Researcher: The target is a pyridoxamine 5'-phosphate oxidase-related FMN-binding protein.

Target sequence: MNHRAIQVAAIPESHRDLLERPLIMILATTLPDTTPQATPVWFHFEDGYIYLNTAVGRLKDRAIRANPYVALVVVDPDNSYRYIQIRGPVVEINEEQGRAHIDYLARRYTGAERFTSNPPDQQRVRFKVAPEKVNVMG

Starting binder: MTVEEVFEKLDEIVEEPNEEELDELMEEIEEKLENGELTEEELSERLLIILVAMMKKGPAAFANANDIIIRLSVLII

Modelled complex:
């Protein structure tokens, strides 16, 4: 049993739309060598959590497994002064749901029924992020 | 095309979207990722730079960049 409760902050209603639209999210990770990286990713928001996906073994995957606290930013594409920032831990790593999740994200972002990867047998992993700290602008 | 030429072409497509040119460029990018001339990390970092640069150019350019980066994200997600 996990002794430590994870604090999940509420998403301000004023900026909730930025998490409900299929927008590019900027993911900041601490790499295994302890240096930072920021990259664009797809995501979805459900029941207070952010879900991310990547290929197993990719740098993002290795970084999150080594350092499971992330920063996430979504900027409004119609107003670059409007954004939401979320910081929090990855609380679940799920390889079994990785493929179904990336197929869902492909439908959400592109309308495609499935995600086409190269190589086609690429293994996927889903990460669940608990929003501990939320800041908004605009 | 060199990696530099690929990124110059990408800048052009973001400013003036063209589906056929983007499809062709994505094939070049895929080939360079497969042969090691370009890494997923380098591509990811470049896409973020483009997104930020287009924020400054105004809402049409930023929306174009957002859409194109969604399309290219399949190579780095």
């Amino acid at each position: 049993m996990n002794h430590r409760a994870i604090q999940v902050a509420a998403i301000p209603e004023s900026h909730r739309d930025l998490l409900e639209r299929p927008l590019i999210m900027i993911l900041a990770t601490t790499l295994p060598d302890t240096t930072p990286q920021a990259t664009p990713v797809w995501f979805h928001f459900e029941d207070g959590y952010i879900y991310l996906n990547t290929a197993v073994g990719r740098l993002k995957d290795r970084a999150i497994r080594a350092n499971p606290y992330v920063a996430l930013v979504v900027v409004d594409p119609d107003n670059s002064y409007r954004y939401i920032q979320i910081r929090g831990p990855v609380v679940e790593i799920n390889e079994e749901q990785g493929r179904a999740h990336i197929d869902y994200l492909a439908r959400r972002y592109t309308g495609a029924e499935r995600f086409t990867s190269n190589p086609p047998d690429q293994q996927r992993v889903r990460f669940k992020v608990a929003p501990e700290k939320v800041n908004v602008m605009g | 095309m060199t990696v530099e030429e690929v990124f110059e072409k990408l800048d052009e497509i973001v400013e003036e979207p063209n589906e056929e040119e983007l499809d062709e460029l994505m094939e070049e990018i895929e080939e360079k990722l497969e042969n090691g001339e370009l890494t997923e990390e380098e591509l990811s970092e470049r896409l973020l730079i483009i997104l930020v640069a287009m924020m400054k150019k105004g809402p049409a350019a930023f929306a174009n960049a957002n859409d194109i980066i969604i399309r290219l994200s399949v190579l780095i997600i």

Modeller: All structures and binding effects here are predicted, not measured.

Researcher: What do V to A at binder position 14 and I to V at 69 do?

Modeller: They come out ahead in the prediction and become the running best. Position 14, in helix 1, has no lasting target contact either way. In helix 4, the shorter V69 still rests against target I24 and P40. Elsewhere, binder E41 gains a hydrogen bond while E34 and I76 lose theirs, so the contacts offer no clear explanation.

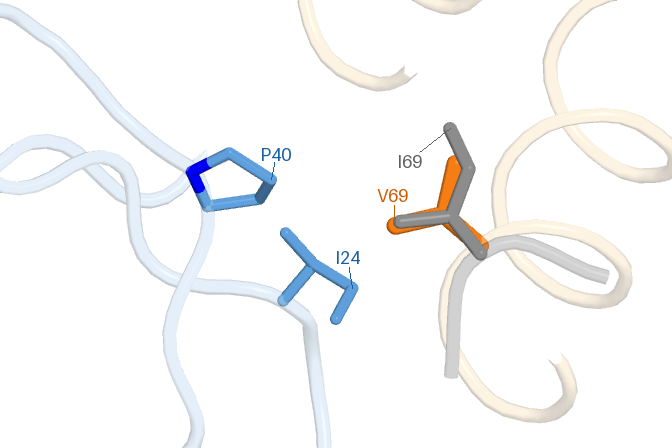
I to V at 69, with the old side chain gray, the new one orange, and target I24 and P40 blue. Dashes in these pictures mark polar contacts in a single prediction; the text follows the consensus of the predictions, so the two can differ.

Researcher: And E to D at 45 with L to V at 51, in helix 3?

Modeller: A large predicted loss. In the running best, E45 hydrogen-bonds to target Q37 and L51 grazes target I24. With both shortened, the binder cannot be placed reliably, leaving the cause unclear.

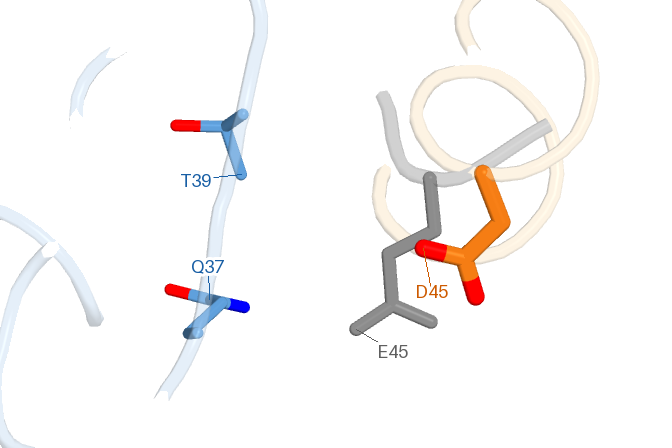
E to D at 45, beside target Q37 and T39.

Researcher: What about I to V at 70 and I to L at 77?

Modeller: That pair comes out behind in the prediction. V70, in helix 4, keeps target I24 and Y109. In the terminal loop, L77 retains target V41, W42 and F115, loses I102 and adds a backbone hydrogen bond to R58. Either substitution may loosen the hydrophobic fit.

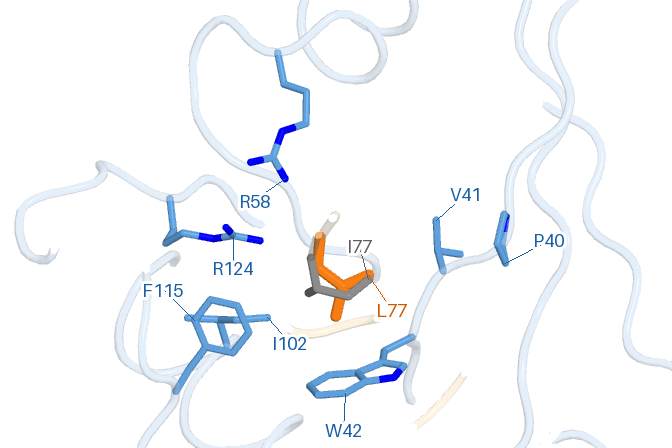
I to L at 77, among target V41, W42, R58, I102 and F115.

Researcher: How does S to F at position 73 fare?

Modeller: It falls far behind in the prediction. This helix 4 serine lies against target W42, and phenylalanine also reaches P40 and V41. Although these are hydrophobic partners, the ring is probably too bulky for the helix to sit well.

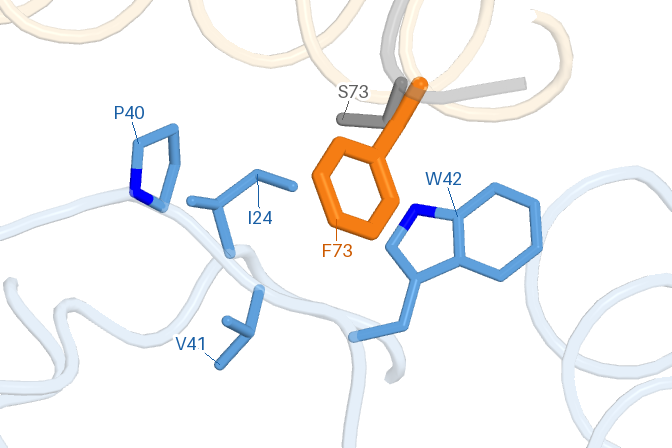
S to F at 73, near target P40, V41 and W42.

Researcher: And V to A at position 74?

Modeller: A predicted gain, and it is carried forward. Alanine keeps valine's contact with target W42. Binder L47 and L48 now meet target P40, and binder E34 regains its hydrogen bond to target N118, though binder E41 and S44 lose contacts. A smaller side chain may let the helices settle better.

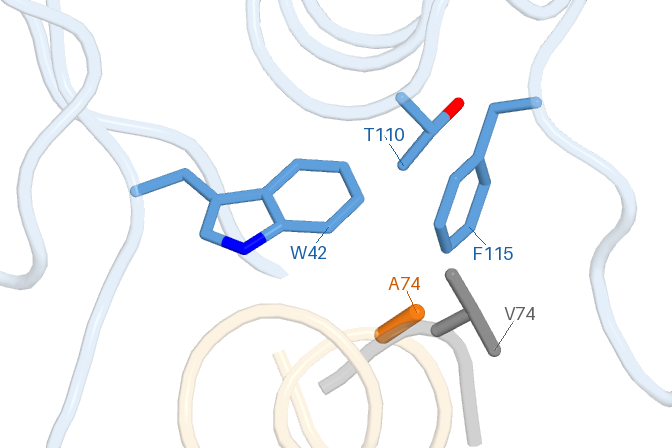
V to A at 74, with target W42, T110 and F115.

Researcher: What does V to M at position 6 do?

Modeller: The prediction is about level, so the running best stands. Neither side chain steadily reaches the target from helix 1.

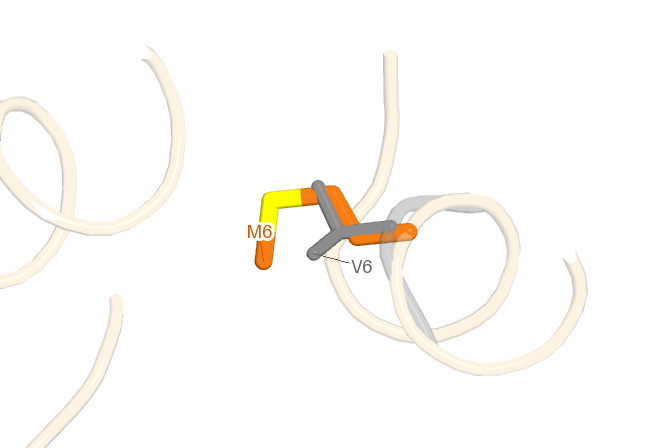
V to M at 6, with no target residue near enough to draw.

Researcher: And E to K at position 34, in helix 2?

Modeller: Essentially no predicted change, and E34 stays. Its hydrogen bond to target N118 gives way to a glancing contact from lysine, suggesting that the bond contributes little.

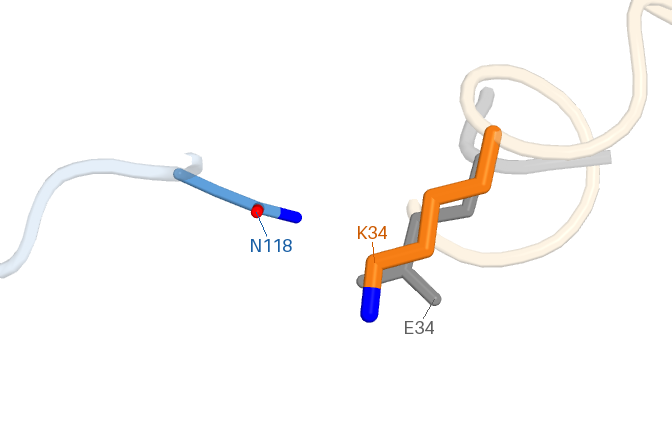
E to K at 34, beside target N118.

Researcher: What happens with P to L at position 59?

Modeller: The predicted loss is large. Proline, in helix 4, skims target P77 and D78, and leucine extends that light touch to N79 and S80. These contacts don't explain the loss, but proline's rigid backbone may help set the helix's position.

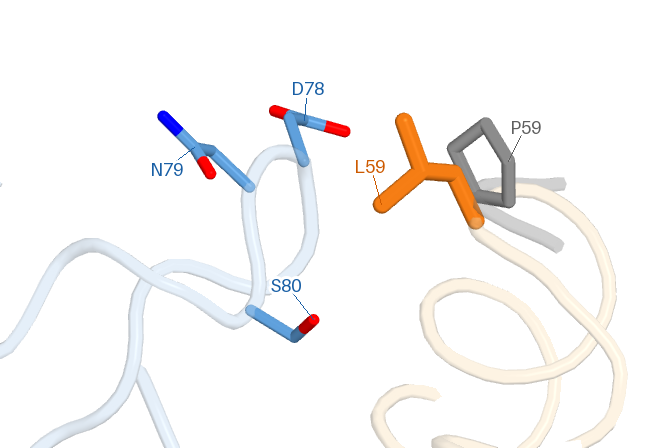
P to L at 59, near target D78, N79 and S80.

Researcher: How about I to Y at position 77?

Modeller: It comes out far behind in the prediction. Tyrosine keeps isoleucine's contacts, adds target V41 and I102, and hydrogen-bonds to the backbone of target W42 and N53. However, binder L47 and L48 leave target P40. Accommodating the ring may disturb packing elsewhere.

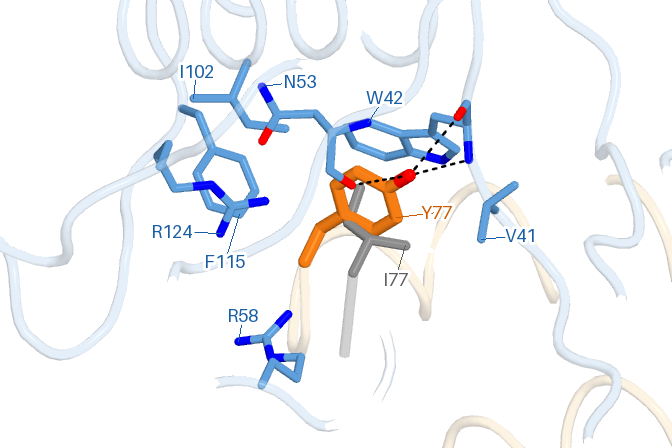
I to Y at 77, among target V41, W42, N53, I102 and F115.

Researcher: And the trial with F to H at 62 and A to N at 74?

Modeller: It brings a large predicted loss. H62 keeps target V75 and P77 but loses S80, while N74 trades target W42 for F115. Binder I70 also loses its backbone hydrogen bond to target W42. Both helix 4 substitutions put polar groups against largely hydrophobic surface, so either could be responsible.

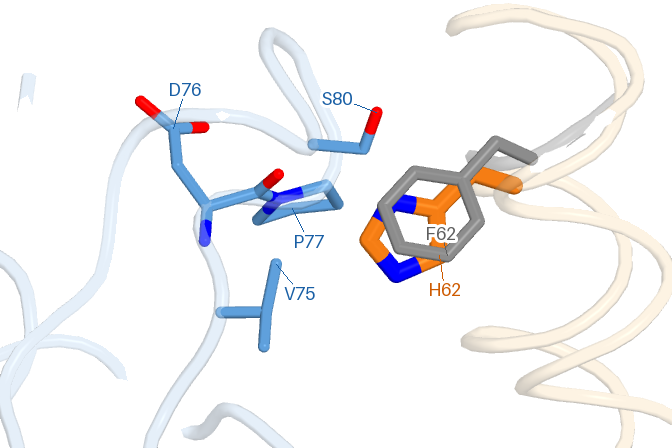
F to H at 62, facing target V75, P77 and S80.

Researcher: What of L to Y at 51 with M to L at 55?

Modeller: Together they give a predicted loss. Y51 lies against target I24 and I26, which leucine only brushes, and L55 contacts target V75 as well as S80. But binder L47, F62 and N66 lose target P40, S80 and P77, respectively. Reshaping helix 3 here may displace its neighbours.

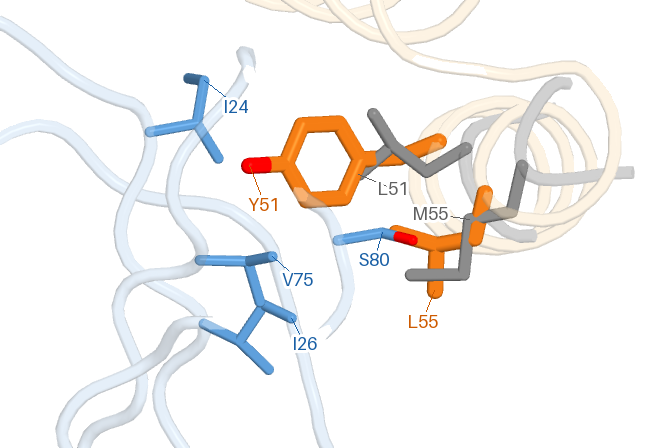
L to Y at 51 and M to L at 55, with target I24, I26, V75 and S80.

Researcher: And A to E at position 74?

Modeller: Glutamate comes out behind in the prediction. It keeps target W42, reaches F115 and hydrogen-bonds to S117, while binder E34 loses its bond to target N118. Placing a larger, charged group beside aromatic rings may cost more than the new contacts return.

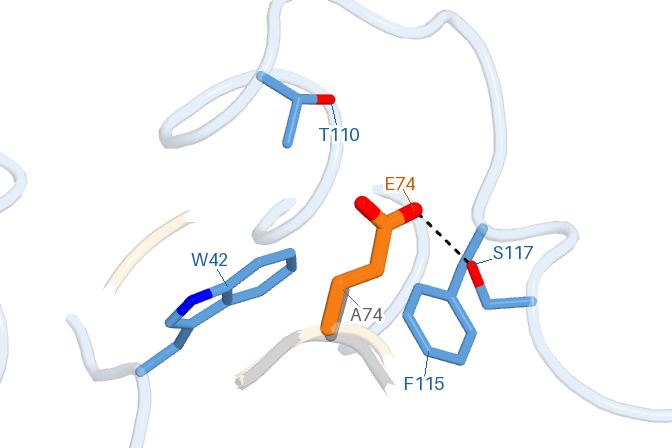
A to E at 74, near target W42, F115 and S117.

Researcher: What follows from E to A at 30 and I to W at 77?

Modeller: A large predicted loss. Position 30, in helix 2, has no stable target contact before or after. W77 swaps target W42 and F115 for P40, V41 and K60, and loses the backbone hydrogen bond to R58. Tryptophan may not fit isoleucine's site, though this trial doesn't isolate it.

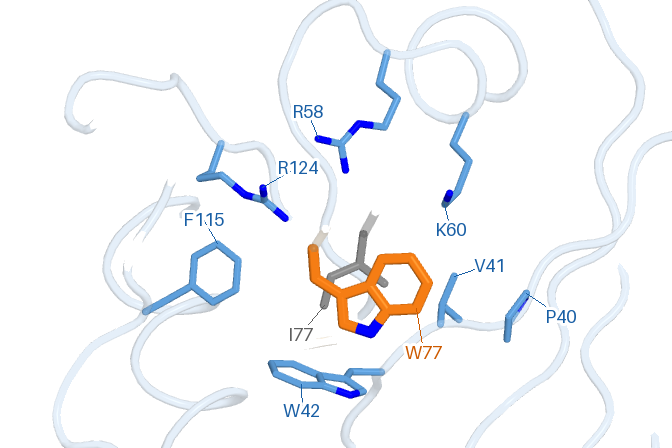
I to W at 77, among target P40, V41, W42, K60 and F115.

Researcher: And A to F at 74 with I to P at 77?

Modeller: The prediction puts them behind. F74 extends beyond target W42 to T110, A112 and F115, while proline keeps isoleucine's partners and adds target I102. Again binder L47 and L48 lose target P40, which may outweigh the additions.

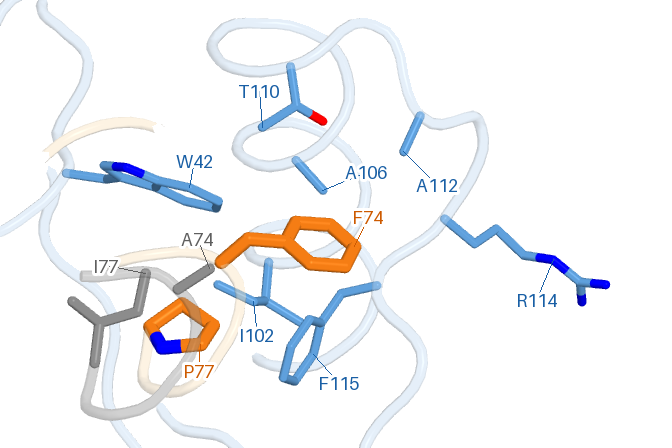
A to F at 74 and I to P at 77, with target W42, I102, T110, A112 and F115.

Researcher: How does D to I at position 11 compare?

Modeller: It roughly ties in the prediction and is not kept. This helix 1 position makes no persistent target contact, whether charged or hydrophobic.

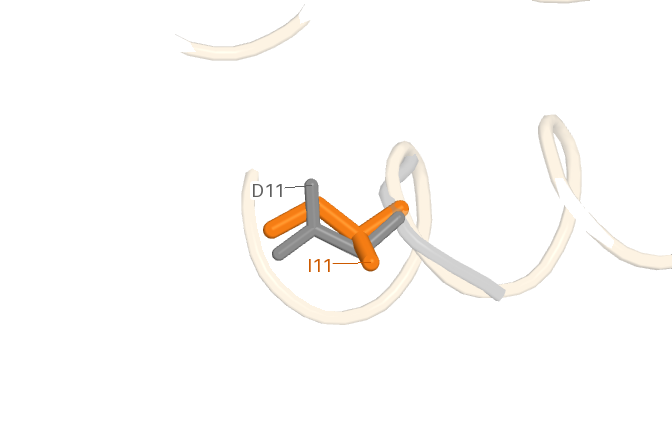
D to I at 11, with no target residue close enough to show.

Researcher: What about L to I at 48 and S to A at 73?

Modeller: A predicted gain, making this the running best. I48 keeps target A38 and P40 but releases I26. A73, like serine, only brushes target I24, P40 and W42. Binder S44 gains a hydrogen bond to target T39, and binder I76 and I77 pick up target P40 and V41, respectively, although I76 loses its backbone bond to target R58. The binder may seat better, but neither substitution can be credited alone.

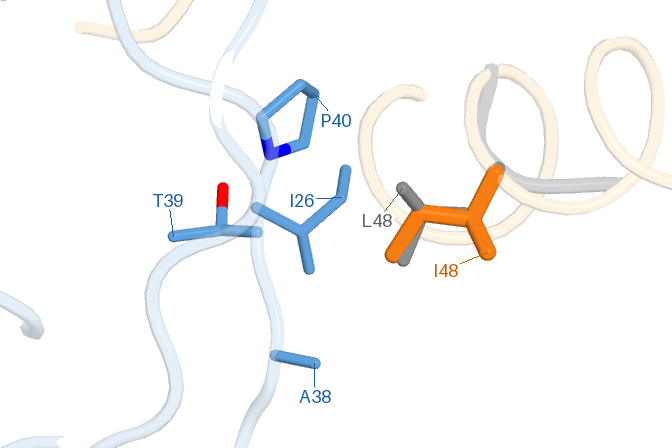
L to I at 48, beside target I26, A38, T39 and P40.

Researcher: And L to R at position 51?

Modeller: That lands far behind in the prediction. Arginine skims target I24 and I26, as leucine does, plus V75. Binder S44 loses its bond to target T39, and binder I48 leaves target P40. A long, charged side chain probably suits this hydrophobic patch poorly.

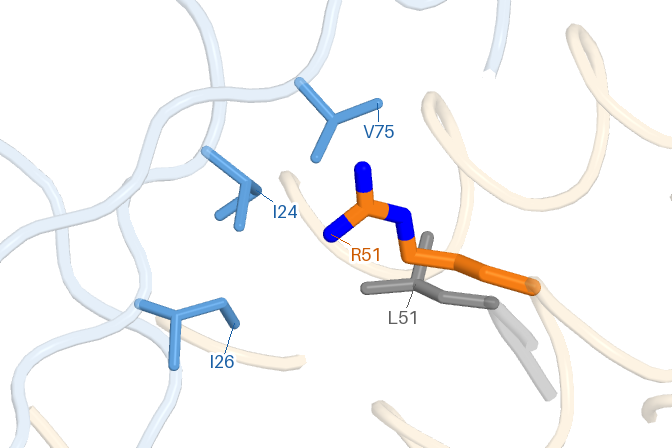
L to R at 51, facing target I24, I26 and V75.

Researcher: Which design is best overall?

Modeller: The one carrying V to A at 14, L to I at 48, I to V at 69, S to A at 73 and V to A at 74. It comes out far ahead of the start in the prediction.

Its sequence: MTVEEVFEKLDEIAEEPNEEELDELMEEIEEKLENGELTEEELSERLIIILVAMMKKGPAAFANANDIVIRLAALII

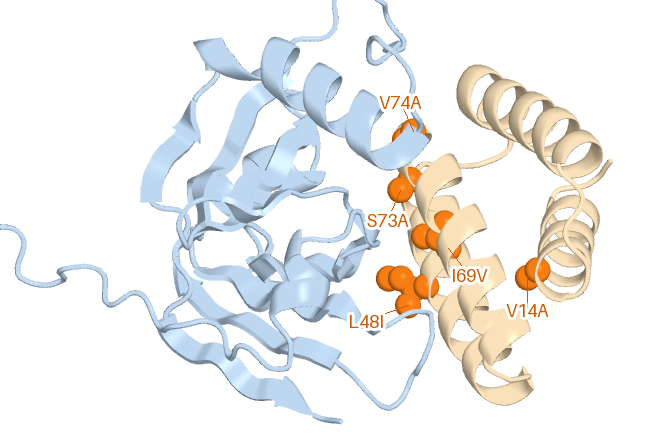
The final complex, with the target pale blue, the binder pale orange and the substituted side chains as orange spheres.

Researcher: What does this target want from a binder?

Modeller: The predictions favor compact hydrophobic side chains around target I24, P40 and W42, supplied by binder L47, I48, V69, I70 and I76. At binder position 77 they favor isoleucine, nestled against target V41, W42 and F115, with its backbone bonded to T54, R58 and R124. Binder M55, F62 and N66 cover the target's V75 to S80 stretch. Polar support comes from binder E40's salt bridge to target R58 and binder S44's hydrogen bond to target T39.

They also favor keeping binder positions 73 and 74 small, with leucine at 51 and proline at 59. They disfavor aromatic bulk at 73 or 77, arginine at 51 and glutamate at 74. Extra local contacts often accompany a predicted loss, so the fit of helices 3 and 4 together appears to matter more than any one side chain's reach.